Nanobody substitutions at the CitT interface

The target is the transcriptional regulatory protein CitT from Halalkalibacterium halodurans.

Target sequence: MTKLYKVLIIEDDFRVAQIQEQMVNDHPYFHVISTCRTGGEALDYLSEKAAALDLILLDVYIPDVKGLELLWAIREKFRDVDIMMVTAAKEVDTVQEALRGGIIDYLLKPVQKEVLHQRLDAYVQKRELFGERRQVSQEELDQLRQVQVRVQVGETPLPKGIDRLTLEKVVNALEEAETQGLTAMEGARLIGASRSTVRRYFEYLIHTKKAKAEVNYGDVGRPERRYFLC

Starting nanobody, numbered sequentially along the chain: EVQLVESGGGLVQPGGSLTLSCAASGFTFSKYALAWYRQAPGKKRELVAGITSGGTTYYADSVKGRFTISRDNAKNSVYLQMNSLRAEDTAVYYCARFGPSDMTIDFDYWGQGTLVTVSS

Folding the sequences together gives this model.
């Protein structure tokens, strides 16, 4: 099973928060568990729930916060939560100070969904490089740096649990299905993999805009999700 | 077709309460944010309260502590509970849906509005 990463959004604008919630929740491996509108709300939430969080999406411009005060407060008290900046703040001094705060990324608004998903994919790869290990080698540290360079150049690495050869088989099966599409069960039969494996590949293809899904309610029986190549 | 139908407006005395309802149809309600806006005569339309698809609520400072927005995805409805009403709350109240797609940053559908009058 692929880990579902839990996200806190800190954003005071209702419309921006909705957009960010949608973008994050459209990613198969991430889910927003809360959104806070002020620095005070965020610190209160973290005091109770920090252990349940993986990642914070943090705006600089929050009504009760001067500059990067909230970033530093979080770093002082909640060292295990990762922080990605998502903000309109683009002054070099602000960016440099945030980078010194050990953030995992700095995204300038407006953020396109594809860019956010690329950065979330990179986050997953970093977490998986360390996930079961007690120690790292220099080669593994170098791999971590290469993941960052590929994301910055626009190349998207494959997440853990997505093998390139199996992905090719899934794409080929969808191509052969043409307008009929496939359910996860039909794909599993064709590829010789488990239903959950095939569903993971189908959802990855949707995430990268190479496939789409439709829910078929039919005359009788349960709704079923069918997948189609774009 | 997308429809948003407000109800529950009326005349109320200062300090009183009203519940506004907005019945939605024609779209997958649970995937959209909904908001209440109001417009008093001669004023710009202003956000009163919003609720994201995830249930996070937002309030204008002028109504915090007095108004509560909620949604019922099973009934495709969003509600505004208005307590401790004041004369300055007199306005036409509109239900609005936020954006149809990933690329829009504005409200794309509005109801016809329901009038709330607070007078002694």

All structures and binding outcomes here are computed predictions, and experiments might show otherwise.

1. The template, meaning the best design so far, is initially the starting nanobody. Its Ala33, in CDR1, rests against target Phe14 and Gln18. True or false: Ala33Tyr and the template are predicted to bind about equally? Result: True, about equally. Tyrosine keeps those contacts and hydrogen-bonds to target Glu21, but the pose shifts and binder Thr52 leaves target Phe14 and Gln18. Gains and losses may cancel, and Ala33 stays.

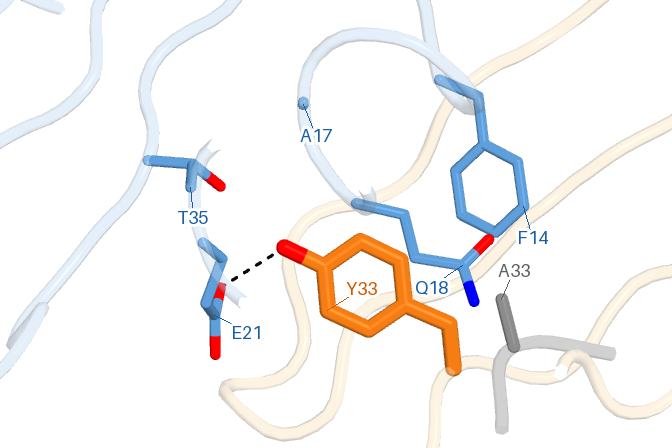
Ala33Tyr beside target Phe14, Gln18 and Glu21, with the old side chain gray, the new one orange and target residues blue. In every panel, a dashed line is a polar contact in that particular model; the text counts only contacts that most of the models share.

2. Binder Ser101, in CDR3, has no lasting contact with CitT. Is Ser101Trp a help, a hindrance or neither for predicted binding? Result: Neither, really. Tryptophan reaches target Ile19 and Met23 and hydrogen-bonds to the backbone of target Cys230. Why these added contacts bring no benefit is unclear, and the template is unchanged.

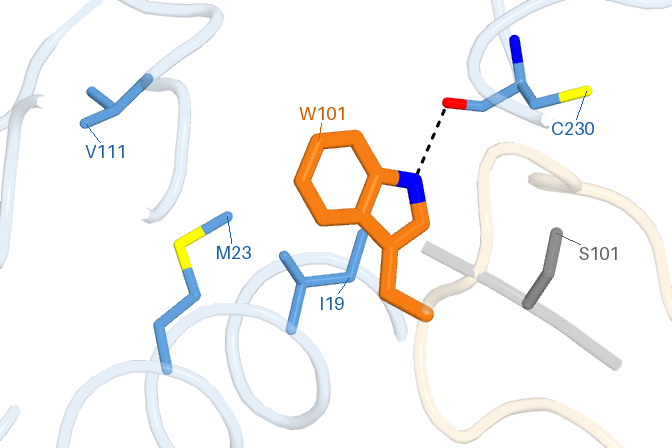
Ser101Trp with target Ile19, Met23, Val111 and Cys230.

3. Ser101Tyr replaces the same unengaged serine. Is it correct that this mutant outperforms the template in modelled binding? Result: Correct, it does. The ring lies against target Ile19, Gln22 and Met23, and the tyrosine both touches and hydrogen-bonds to target Asp26 and Lys113. Elsewhere, binder Lys64 gains a salt bridge to target Glu41. Since tryptophan gives no advantage, the likely benefit is a ring tipped with a hydroxyl that reaches the patch's charged edge. This mutant becomes the template.

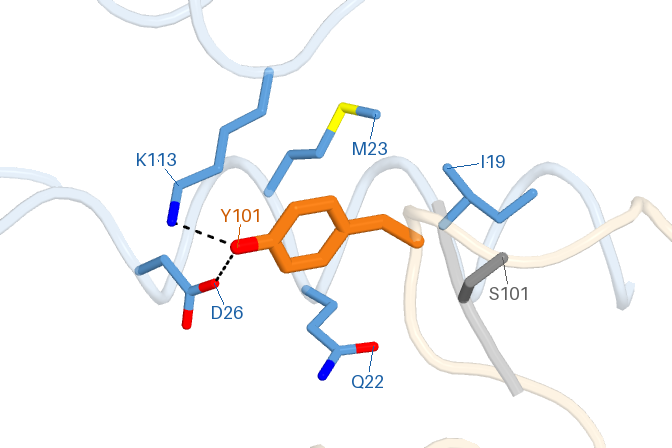
Ser101Tyr with target Ile19, Gln22, Met23, Asp26 and Lys113.

4. Binder Phe107, in CDR3, leans on target Phe14 and Arg15. Is Phe107Glu expected to bind less or more avidly than the template? Result: Less avidly. Glutamate could in principle pair with the arginine, but it forms no stable contact with CitT. Trading a nonpolar surface for a charge near target Phe14 is the probable cost, so Phe107 stays.

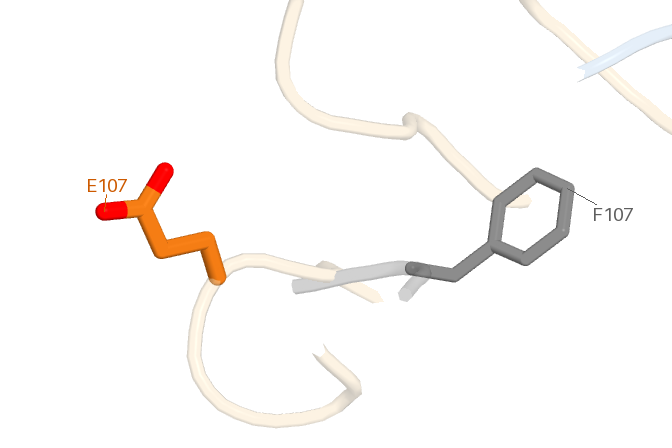
Phe107Glu, with no target residue near enough to be drawn.

5. Binder Ile105, in CDR3, touches target Ile19, and its backbone hydrogen-bonds to target Arg15. After Ile105Phe, is the nanobody predicted to bind more or less avidly? Result: Apparently neither. Phenylalanine still meets Ile19 but loses the backbone bond, while binder Tyr37 picks up a hydrogen bond to the same arginine. The exchange may be roughly even, and the substitution is not kept.

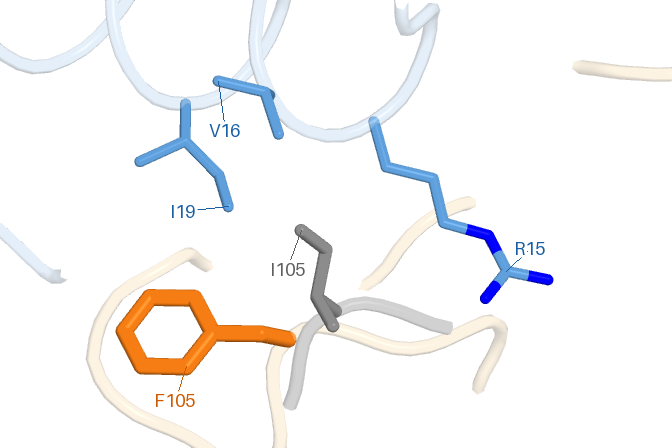
Ile105Phe with target Arg15, Val16 and Ile19.

6. Ile105Leu alters the same isoleucine next to target Arg15 and Ile19. True or false: this mutant and the template bind about equally in the model? Result: False; the mutant is predicted to bind better. Leucine retains the backbone bond to Arg15 and also nestles against that residue, while binder Met103 gains contact with target Ile19. Branching farther from the backbone than isoleucine, with less bulk than phenylalanine, may give an easier fit. Leu105 joins Tyr101 in the template.

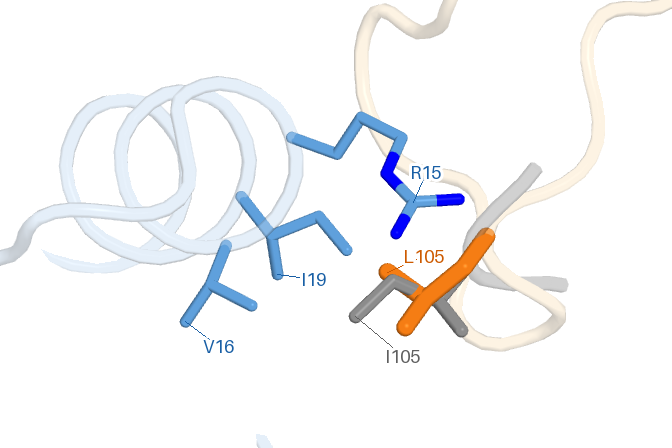
Ile105Leu with target Arg15, Val16 and Ile19.

7. Binder Phe98, in CDR3, sits against Arg15, Gln18 and Ile19 on a target helix. What is the verdict on Phe98Trp for computed binding: help, hindrance or neither? Result: A large hindrance. The mutant cannot be placed reliably on CitT, so its contacts are unknown. The larger ring system may not fit against the helix, and Phe98 is retained.

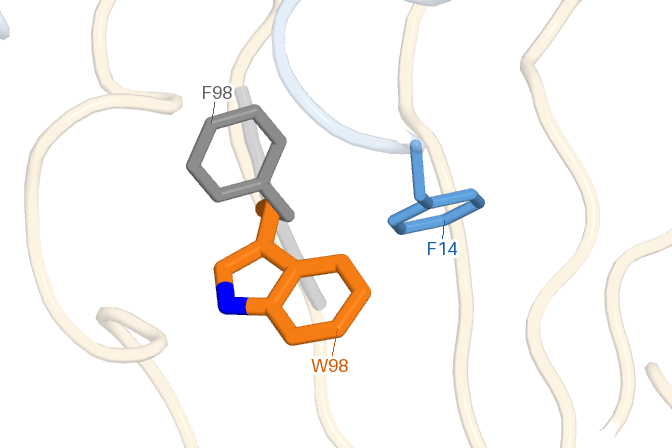
Phe98Trp with target Phe14.

8. Binder Gly50, in CDR2, only grazes target Phe14. Is it correct to expect Gly50Ser to bind better than the template? Result: Incorrect; it is predicted to underperform badly. No dependable arrangement of the complex emerges. Glycine may matter for the room it leaves the target's ring, which even a small polar side chain could take away. The template keeps Gly50.

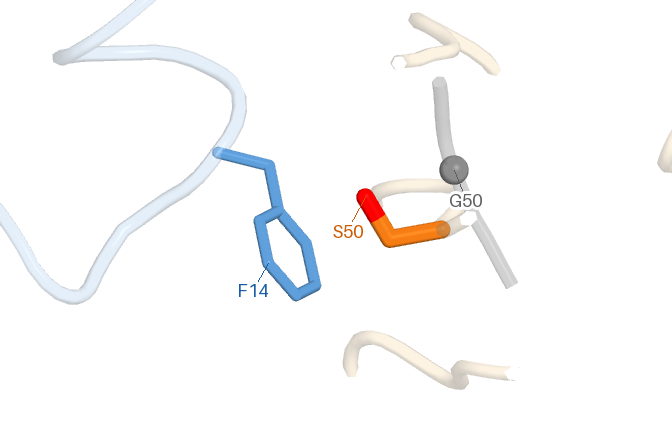
Gly50Ser with target Phe14.

9. Binder Ala33 still lies against target Phe14 and Gln18. Does the model have Ala33Val binding less or more avidly than the template? Result: Far less avidly. Its position on CitT is uncertain. Size alone is a poor explanation, because tyrosine is tolerated in the starting nanobody. Valine branches right beside the backbone and may crowd a spot that tyrosine can extend past, given a shift in pose. Alanine stays.

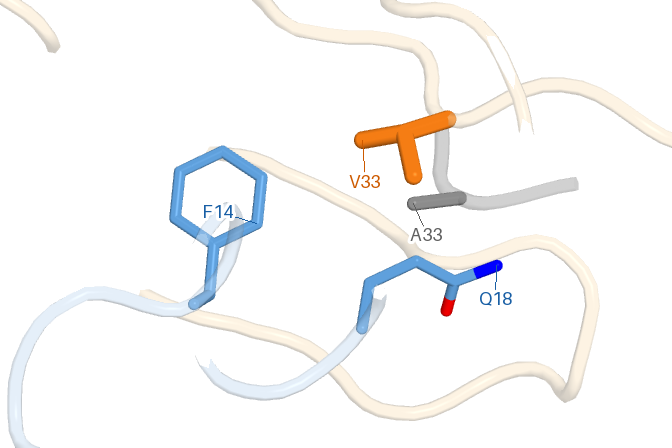
Ala33Val with target Phe14 and Gln18.

10. Binder Met103, in CDR3, contacts target Ile19, Met23 and Pro110. After Met103Trp, is predicted binding more or less avid? Result: More avid, it seems. Tryptophan spreads across target Val16, Ile19, Lys109, Pro110 and Val111, and hydrogen-bonds to the Val111 backbone. Its broad ring probably fills the space between helix and loop, with the ring NH as an anchor. Trp103 enters the template.

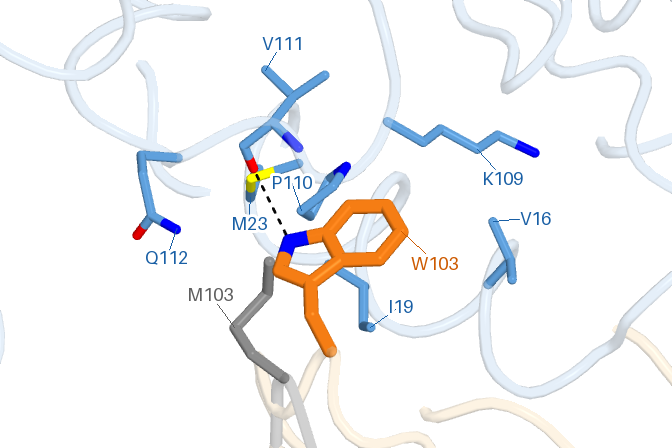
Met103Trp with target Val16, Ile19, Met23 and Lys109 through Gln112.

11. Trp103Phe replaces the tryptophan that now spans this space and bonds to target Val111. True or false: mutant and template are expected to bind about equally? Result: False; the mutant is predicted to bind worse. Phenylalanine touches target Ile19, Pro110, Val111 and Gln112, but gives up Val16, Lys109 and the hydrogen bond. This suggests that tryptophan's reach, its NH or both matter beyond simply being aromatic. Trp103 remains.

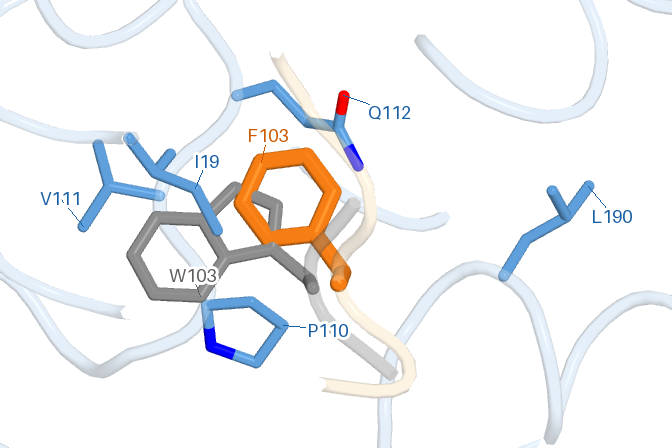
Trp103Phe with target Ile19, Pro110, Val111, Gln112 and Leu190.

12. Binder Ala35, in CDR1, abuts target Phe14. Does Ala35Thr help predicted binding, hinder it or do neither? Result: It hinders it greatly. There is no trustworthy pose to inspect, but a branched, partly polar side chain plausibly intrudes on the space for the target's ring. The substitution is dropped.

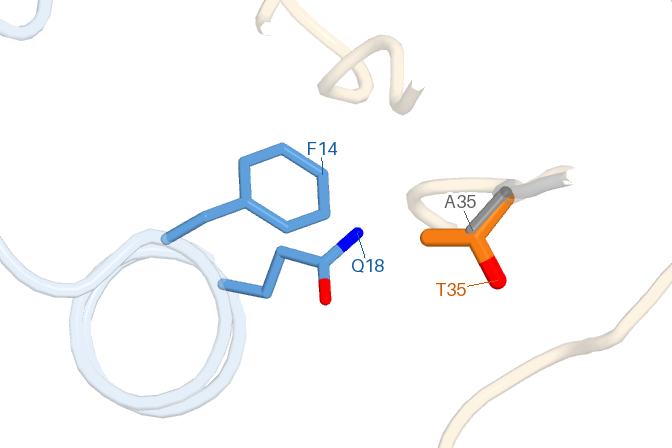
Ala35Thr with target Phe14 and Gln18.

13. Binder Ser53, in CDR2, hydrogen-bonds to target Gln18 and Gln22, and its backbone also bonds to Gln18. Is it correct that Ser53Gln outperforms the template in computed binding? Result: Incorrect; it falls far short. The model settles on no convincing complex. Glutamine can form hydrogen bonds too, but is probably too long to reproduce serine's close-range geometry. Ser53 is kept.

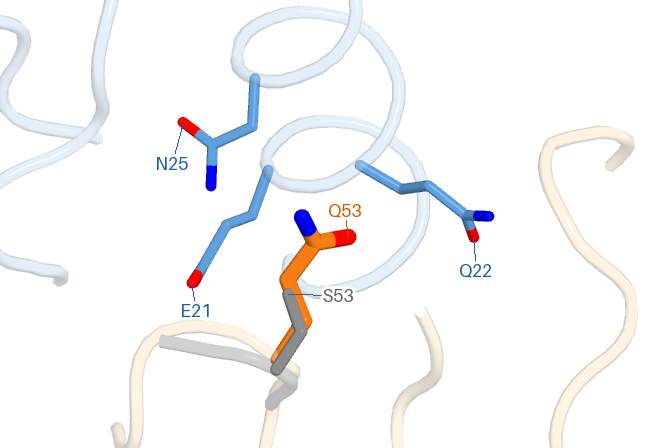
Ser53Gln with target Glu21, Gln22 and Asn25.

14. Binder Phe107 still rests on target Phe14 and Arg15. Would Phe107Leu be expected to bind less or more avidly than the template? Result: About equally avidly. Leucine only brushes Phe14, so the full contact made by the binder's ring seems dispensable. Taken with the glutamate mutant, this suggests that nonpolar character matters more here than aromaticity. The template is unchanged.

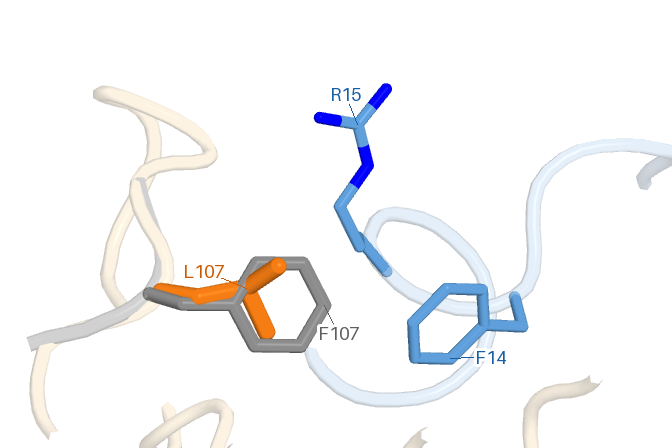
Phe107Leu with target Phe14 and Arg15.

The best design overall is Ser101Tyr+Met103Trp+Ile105Leu. It is predicted to bind far better than the starting nanobody, with moderate confidence in the modelled interface.

Final sequence: EVQLVESGGGLVQPGGSLTLSCAASGFTFSKYALAWYRQAPGKKRELVAGITSGGTTYYADSVKGRFTISRDNAKNSVYLQMNSLRAEDTAVYYCARFGPYDWTLDFDYWGQGTLVTVSS

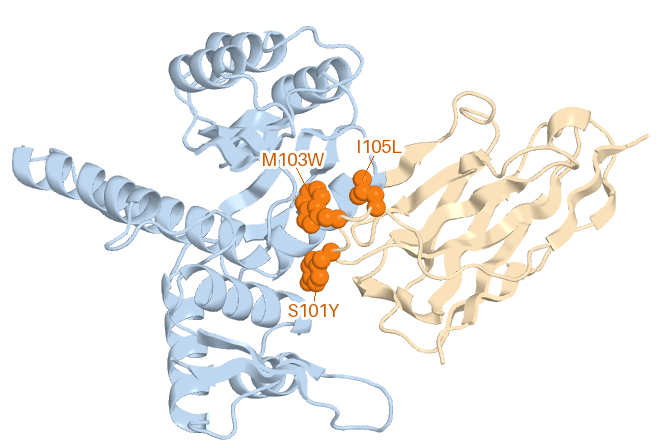
The whole final complex, with CitT pale blue, the nanobody pale orange and the side chains of Ser101Tyr+Met103Trp+Ile105Leu as orange spheres.

The predictions favor a binder that surrounds target Phe14 and follows its helix through Met23. Binder Ala33, Ala35 and Gly50 appear to leave room for that ring, while Leu47, Thr52, Tyr58 and Phe107 also contact it. Binder Phe98 lies along the helix, and the short polar Thr52, Ser53 and Thr56 supply hydrogen bonds to the patch of target Gln18, Glu21 and Gln22. Of these binder positions, 47, 52, 56 and 58 are not varied, so their preferences are untested.

In CDR3, the predictions favor tyrosine at 101 to reach target Asp26, tryptophan at 103 to bridge the helix and the loop around target Val111, and leucine at 105 against target Arg15. Position 107 accepts either phenylalanine or leucine. They disfavor side chains that branch next to the backbone at binder 33 and 35, even a small addition at 50, a longer side chain at 53, a larger ring at 98, a smaller ring at 103 and a negative charge at 107.